Mutating a minibinder against a Bacteroidota head decoration protein

The starting design was a helical minibinder of 63 residues, set against strands and neighbouring loops of its target, a head decoration protein from Bacteroidota. All structures and binding outcomes here were predicted by computation, and none was measured.

Target sequence: MQNFRESDAAAEKVAFATKLEDITGGVTVAVADFTDGAVIPAGSVIGKDGNGLYHVLKTAKLHTAATNSATDYLVLKGHGFKTGDFIAALTGAKAYAITAINTSNANYDTISVGTTLGVAIAQYAGIFQAAAEAASNTSAFKVTPLAVTGHSMELKSGETNVVDAWLRATLIEANVPVTTAQLKAALPQVLWV

Starting design: SALEAERERVHAEARRILQKYFDAGYYSEEALQANMPPEERERFLELVERYSELNRLIREAAQ

This is the structural model for those sequences.
Amino acid sequence: MQNFRESDAAAEKVAFATKLEDITGGVTVAVADFTDGAVIPAGSVIGKDGNGLYHVLKTAKLHTAATNSATDYLVLKGHGFKTGDFIAALTGAKAYAITAINTSNANYDTISVGTTLGVAIAQYAGIFQAAAEAASNTSAFKVTPLAVTGHSMELKSGETNVVDAWLRATLIEANVPVTTAQLKAALPQVLWV
Amino acid sequence: SALEAERERVHAEARRILQKYFDAGYYSEEALQANMPPEERERFLELVERYSELNRLIREAAQ
């Protein structure tokens, strides 16, 4: 073997087992959704807006399981959420705006909402960015899923941010941002292992 | 449905193949490519193609 044997943590960094079909020429990713210099992990779910610009659907996996009455969600770092973003646990359910994000703990961020999402969420399951507030069980993805990104990238405002995008691929679920069965089902050409 | 049942079987087999390499400590794309025998890699890719086709068929059947 060329490298020292990697730990189980290194296995969590491998995003793709296969890359089968891309979008020719890659896609331009919107930067305005994130803080300048944000790093978008490989395997991030993307889709087009009404003008053909691609956006990353923000997701966060839970560090700690949440009950169906929780208003604080302890999530793995690197999620890219900002106060005011809407979050949901399921489509067709509740979605509410983030009121605060506490980053002081080294192992997780705490994402707070004013009203519970009303859904128990297991550890390493998660949330996604919702299109709007949904008090009446109308939550939807902010971004309609179309593809996954092929590499980790740092987003730079004032520049064109192009990434390879994969329509057909095999992704290692534990190592990529995907969070829900509904999100996985929305990308039927992706095999999640 | 029969399509959904086949999809679950195909998914499980594809995952089983990969898990063998993860259990052996092969976690990088390079390590997987270097250590998966050609006949098993061909089998894995056939499962991936079938999985994609089953999802297409299931989606079309629901429309």

From the binder's first helix, His11 and Arg15 hydrogen-bonded to the backbone of target Trp192. His11 also rested on target Leu191, Arg15 and Leu18 on Val193, and Phe22 on Ile172. In the binder's following loop, Tyr27 and Ser28 met target Ala11 and Val14, respectively. From the third helix, Phe44 covered target Thr18 and Thr170, Val48 met Leu20, and Tyr51 met Leu191. Binder Glu49 formed a salt bridge with target Arg168, while binder Asn55 lay against target Pro188 and hydrogen-bonded to its backbone.

Round 1. Mutating glutamate 29 to tyrosine, in the second helix, was predicted to make binding weaker. Glu29 had only grazed target Phe16 and Lys19, and the mutant could not be placed reliably on the target, so its contacts offered no explanation. The starting design remained the running best.

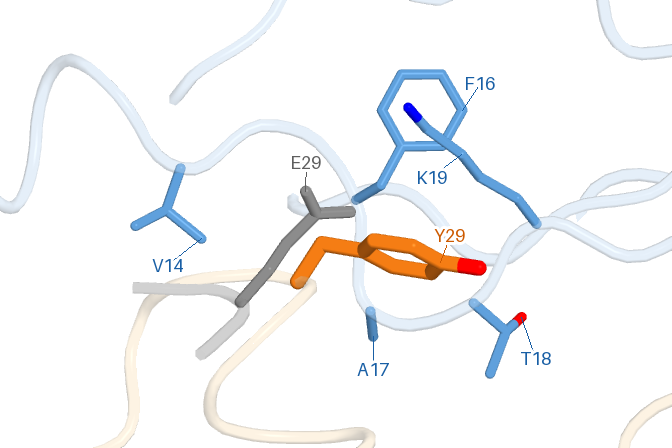
Glutamate 29 to tyrosine near target Phe16 and Lys19, with the old side chain gray, the new one orange and target residues blue. Throughout, dashed lines are the polar contacts of just the one model drawn; the discussion ignores those that don't recur across predictions.

Round 2. With loop residue tyrosine 27 changed to leucine, recognition of the target was expected to continue about unaltered. Contact with target Ala11 gave way to a hydrogen bond between the backbones of Leu27 and target Val14. Binder Glu29 gained a salt bridge to target Lys19, but binder Arg15 lost its bond to target Trp192. These changes may have cancelled, and the mutation was set aside.

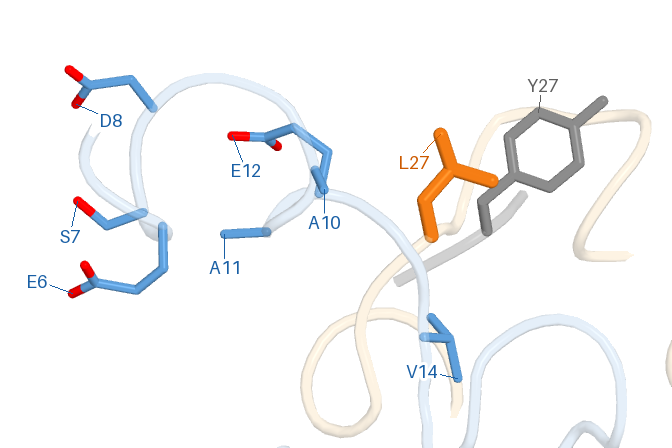
Tyrosine 27 to leucine, with target Ala11, Glu12 and Val14.

Round 3. The tyrosine 27 to phenylalanine variant came out near parity in predicted affinity. Without its hydroxyl, the ring kept target Ala11 and also reached Val14 and Ile172, while binder Glu29 gained a backbone hydrogen bond with target Ala17. The added contacts brought no evident benefit, and tyrosine stayed.

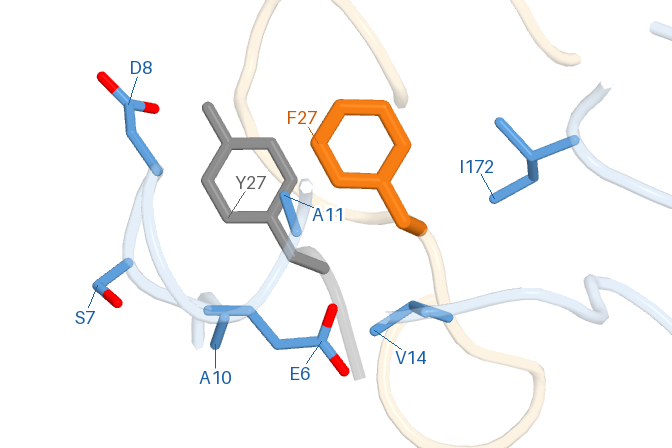
Tyrosine 27 to phenylalanine, with target Ala11, Val14 and Ile172.

Round 4. Asparagine 55 to aspartate, in the third helix: a worse predicted binder. Asn55 had hydrogen-bonded to the backbone of target Pro188, and the mutant found no dependable placement. An amide can donate a hydrogen bond to a backbone carbonyl whereas a charged carboxylate cannot, which plausibly explained the decline. The mutation was dropped.

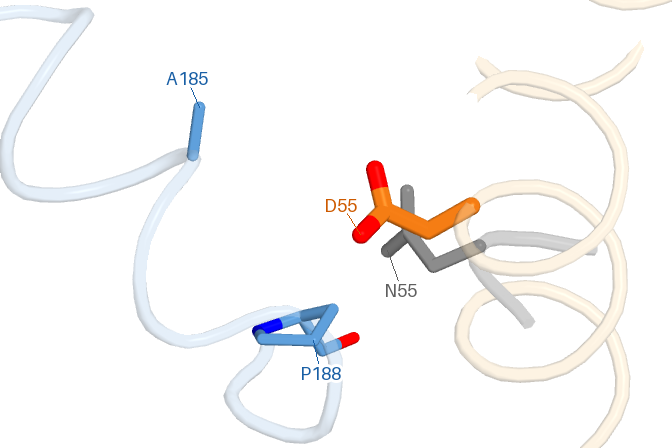
Asparagine 55 to aspartate, with target Ala185 and Pro188.

Round 5. On this prediction, histidine 11 to lysine, in the first helix, made binding little different. Lysine preserved both the contact with target Leu191 and the hydrogen bond to the Trp192 backbone, though its positive charge came near target Lys184. Either side chain seemed able to fill the role, and His11 was retained.

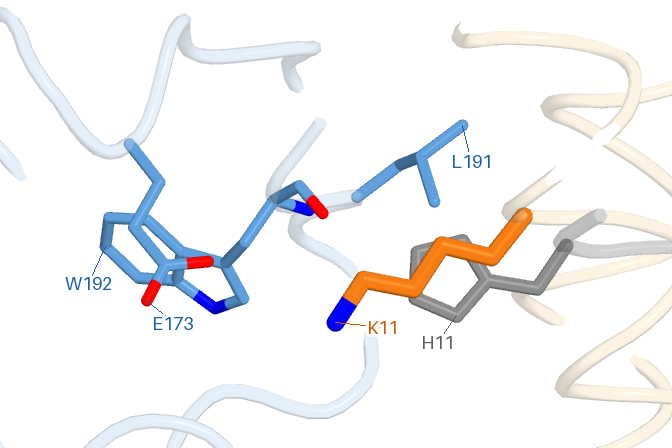
Histidine 11 to lysine, with target Glu173, Leu191 and Trp192.

Round 6. When serine 52 was changed to phenylalanine in the third helix, predicted recognition improved greatly. The small serine had scarcely reached target Arg168, Pro188 and Gln189, whereas the ring lay against Leu20, Arg168, Gln189 and Val190. It probably filled vacant space, covering nonpolar surface that included the carbon stems of the polar residues. This variant became the running best.

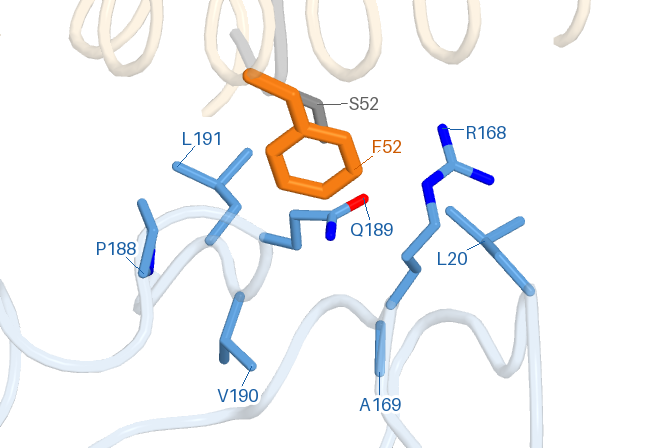
Serine 52 to phenylalanine, with target Leu20, Arg168, Gln189 and Val190.

Round 7. The tyrosine 51 to methionine variant showed a large loss of predicted affinity against the new running best. Methionine still met target Leu191, but binder His11 lost that contact, binder Phe52 exchanged target Val190 for Leu191, and binder Phe44 replaced Leu32 on target Ala17. The rigid ring may have organised the surrounding packing in a way a flexible chain could not. Tyr51 stayed.

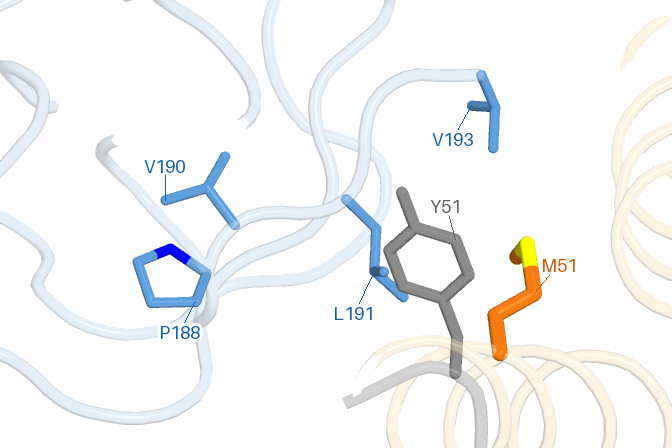
Tyrosine 51 to methionine, with target Val190, Leu191 and Val193.

Round 8. Phenylalanine 22 to leucine, in the first helix: a better predicted binder. Leucine kept the contact with target Ile172, which binder Leu18 now shared. Binder Phe44 gained target Ala17 as binder Leu32 lost it, and binder Leu45 reached target Thr18. The smaller side chain perhaps let the helices settle more closely on the target. Leu22 was carried forward alongside Phe52.

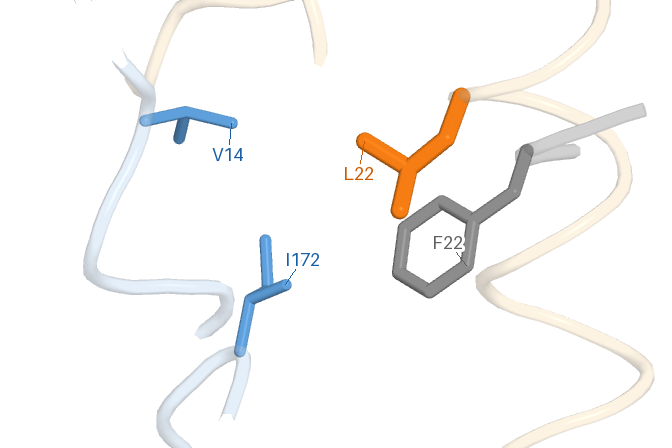
Phenylalanine 22 to leucine, with target Val14 and Ile172.

Round 9. Glutamate 29 to lysine was computed to make binding weaker. In the running best, Glu29 lay against target Phe16 and Lys19 and formed a salt bridge with the latter. Lysine merely brushed target Val14, and the binder shifted: its Phe44 and Leu45 left target Thr18, while its Arg15 paired with target Glu173. Placing a positive charge by target Lys19 likely drove the move. The mutation was discarded.

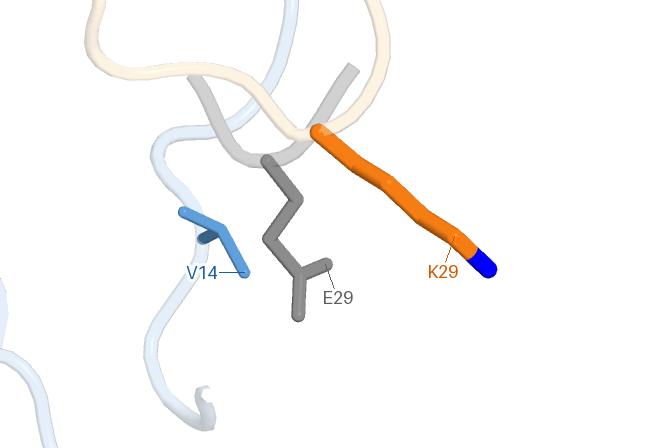
Glutamate 29 to lysine near target Val14, with the old binder laid onto the new pose.

Round 10. With asparagine 55 changed to glutamine, modelled recognition deteriorated sharply. The longer amide lost the backbone hydrogen bond and hardly reached target Pro188, and binder Phe52 came away from target Leu20. Together with the aspartate result, this suggested that the site needed both a hydrogen bond donor and a short reach. Asn55 was kept.

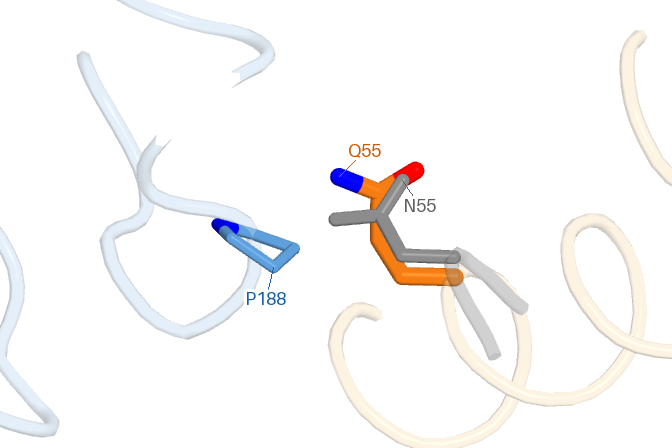
Asparagine 55 to glutamine, with target Pro188.

Round 11. The tyrosine 27 to leucine variant, now built on Leu22 and Phe52, gave a gain in predicted affinity. Tyr27 had only skimmed target Glu12, Lys13 and Val14, and leucine only skimmed Val14, so the contacts did not explain the gain. The same mutation had been neutral in round 2, so its effect evidently depended on the rest of the design. Leu27 joined the running best.

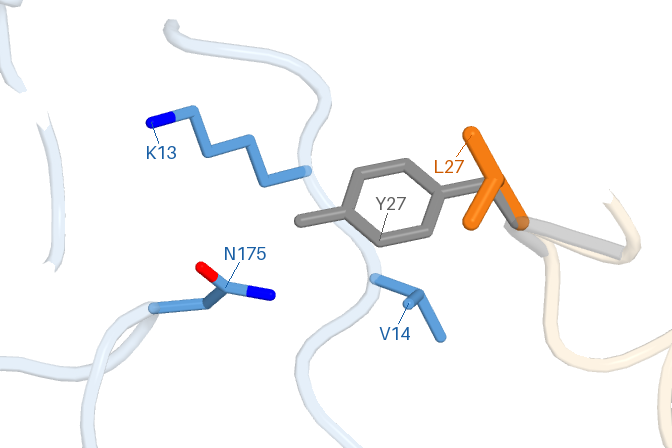
Tyrosine 27 to leucine, with target Lys13, Val14 and Asn175.

Round 12. Leucine 45 to aspartate, in the third helix: a worse binder by prediction. Leucine had rested on target Thr18, which aspartate scarcely reached, and binder Glu29 lost its packing against target Lys19. A short, charged side chain was probably a poor substitute for nonpolar contact with the threonine. The running best was unchanged.

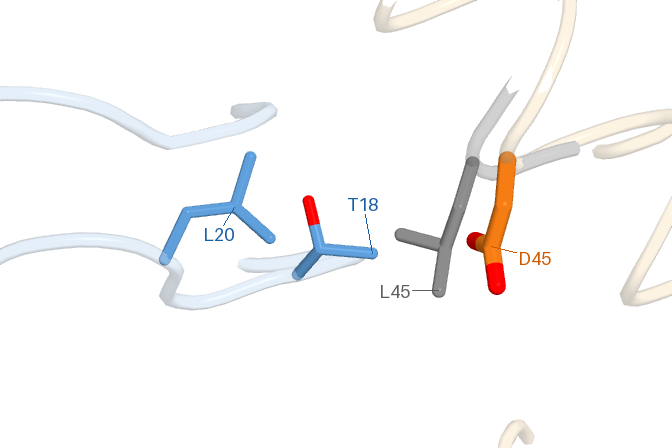
Leucine 45 to aspartate, with target Thr18 and Leu20.

Round 13. On this prediction, leucine 45 to tryptophan made binding much weaker. Tryptophan still lay on target Thr18, but binder Glu29, Phe44 and Asn55 lost their packing against target Phe16, Thr170 and Pro188, respectively. Such widespread losses suggested that the bulky ring disturbed how the whole binder sat, and that nonpolar character alone was not enough. Leu45 stayed.

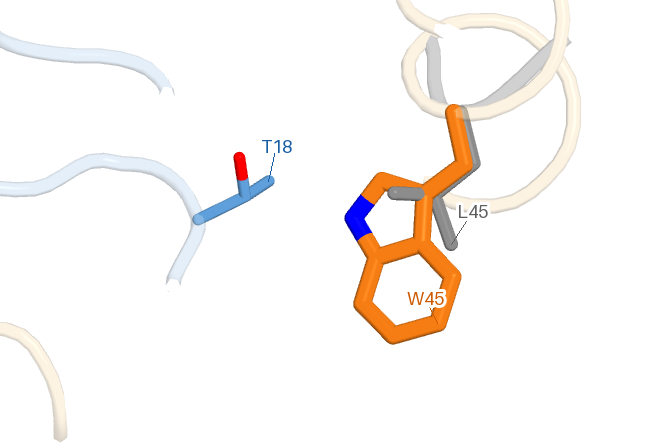
Leucine 45 to tryptophan near target Thr18, with the old binder laid onto the new pose.

Round 14. When glutamate 29 was again changed to tyrosine, predicted recognition continued about unaltered. The salt bridge to target Lys19 went, but the ring lay along Phe16, Ala17, Thr18 and Lys19, and binder Gln33 gained a hydrogen bond to the backbone of target Ala17. These contacts apparently offset the lost charge pair, although the same mutation had hurt the starting design. Glu29 was retained.

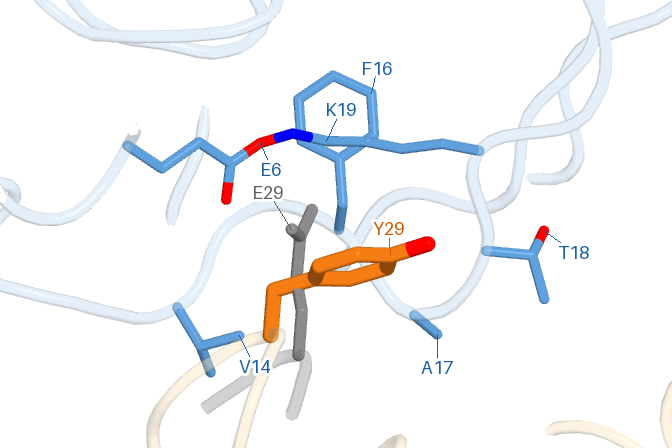
Glutamate 29 to tyrosine, with target Phe16, Ala17, Thr18 and Lys19.

Round 15. The leucine 22 to isoleucine variant showed a loss of predicted affinity. Both side chains met target Ile172, so the contacts left the difference unexplained. Isoleucine branches closer to the backbone and may have fitted the helix less comfortably. The mutation was not kept.

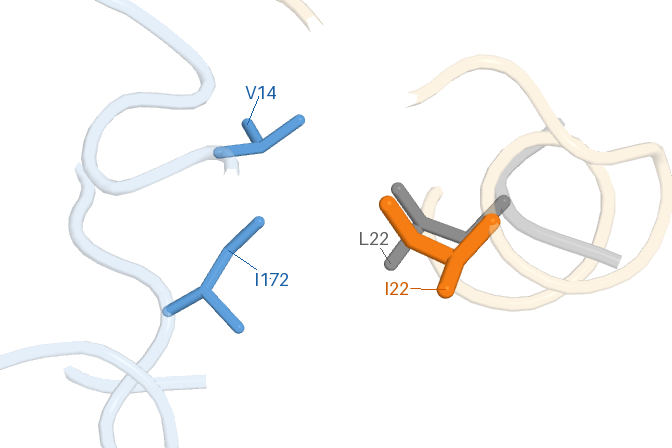
Leucine 22 to isoleucine, with target Val14 and Ile172.

The best design overall came from round 11 and combined serine 52 to phenylalanine, phenylalanine 22 to leucine and tyrosine 27 to leucine. It was predicted to bind far better than the starting design, and its interface was modelled with confidence.

Final design: SALEAERERVHAEARRILQKYLDAGYLSEEALQANMPPEERERFLELVERYFELNRLIREAAQ

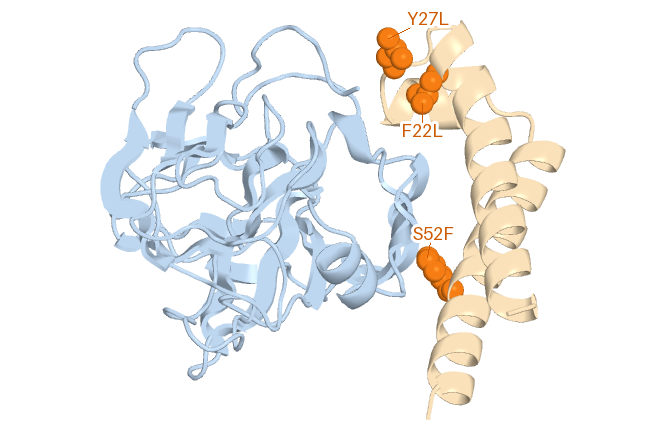
The final complex, with the target pale blue, the binder pale orange and the side chains that differ from the start as orange spheres.

Taken together, the predictions favored a binder whose third helix offered an aromatic ring at position 52 to target Leu20, Arg168, Gln189 and Val190, and a tyrosine at 51 to target Leu191. They also favored asparagine's short donor at 55 for the backbone of target Pro188, and a medium nonpolar side chain, leucine, at 45 for target Thr18. Binder Phe44 on target Thr18 and Thr170, Glu49 beside target Arg168, and Arg15 and Leu18 on target Val193 appeared in both the starting and final interfaces, but were never mutated.

Elsewhere on the binder, the predictions preferred leucine to phenylalanine or isoleucine at 22, facing target Ile172, and preferred leucine at 27 only once Leu22 and Phe52 were present. Position 11 accepted histidine or lysine as a partner for the backbone of target Trp192. Position 29, facing target Lys19, suited glutamate, with tyrosine tolerated only in the later design. The predictions argued against a positive charge at 29, a short acid or a bulky ring at 45, flexible methionine at 51, and an acid or a longer amide at 55.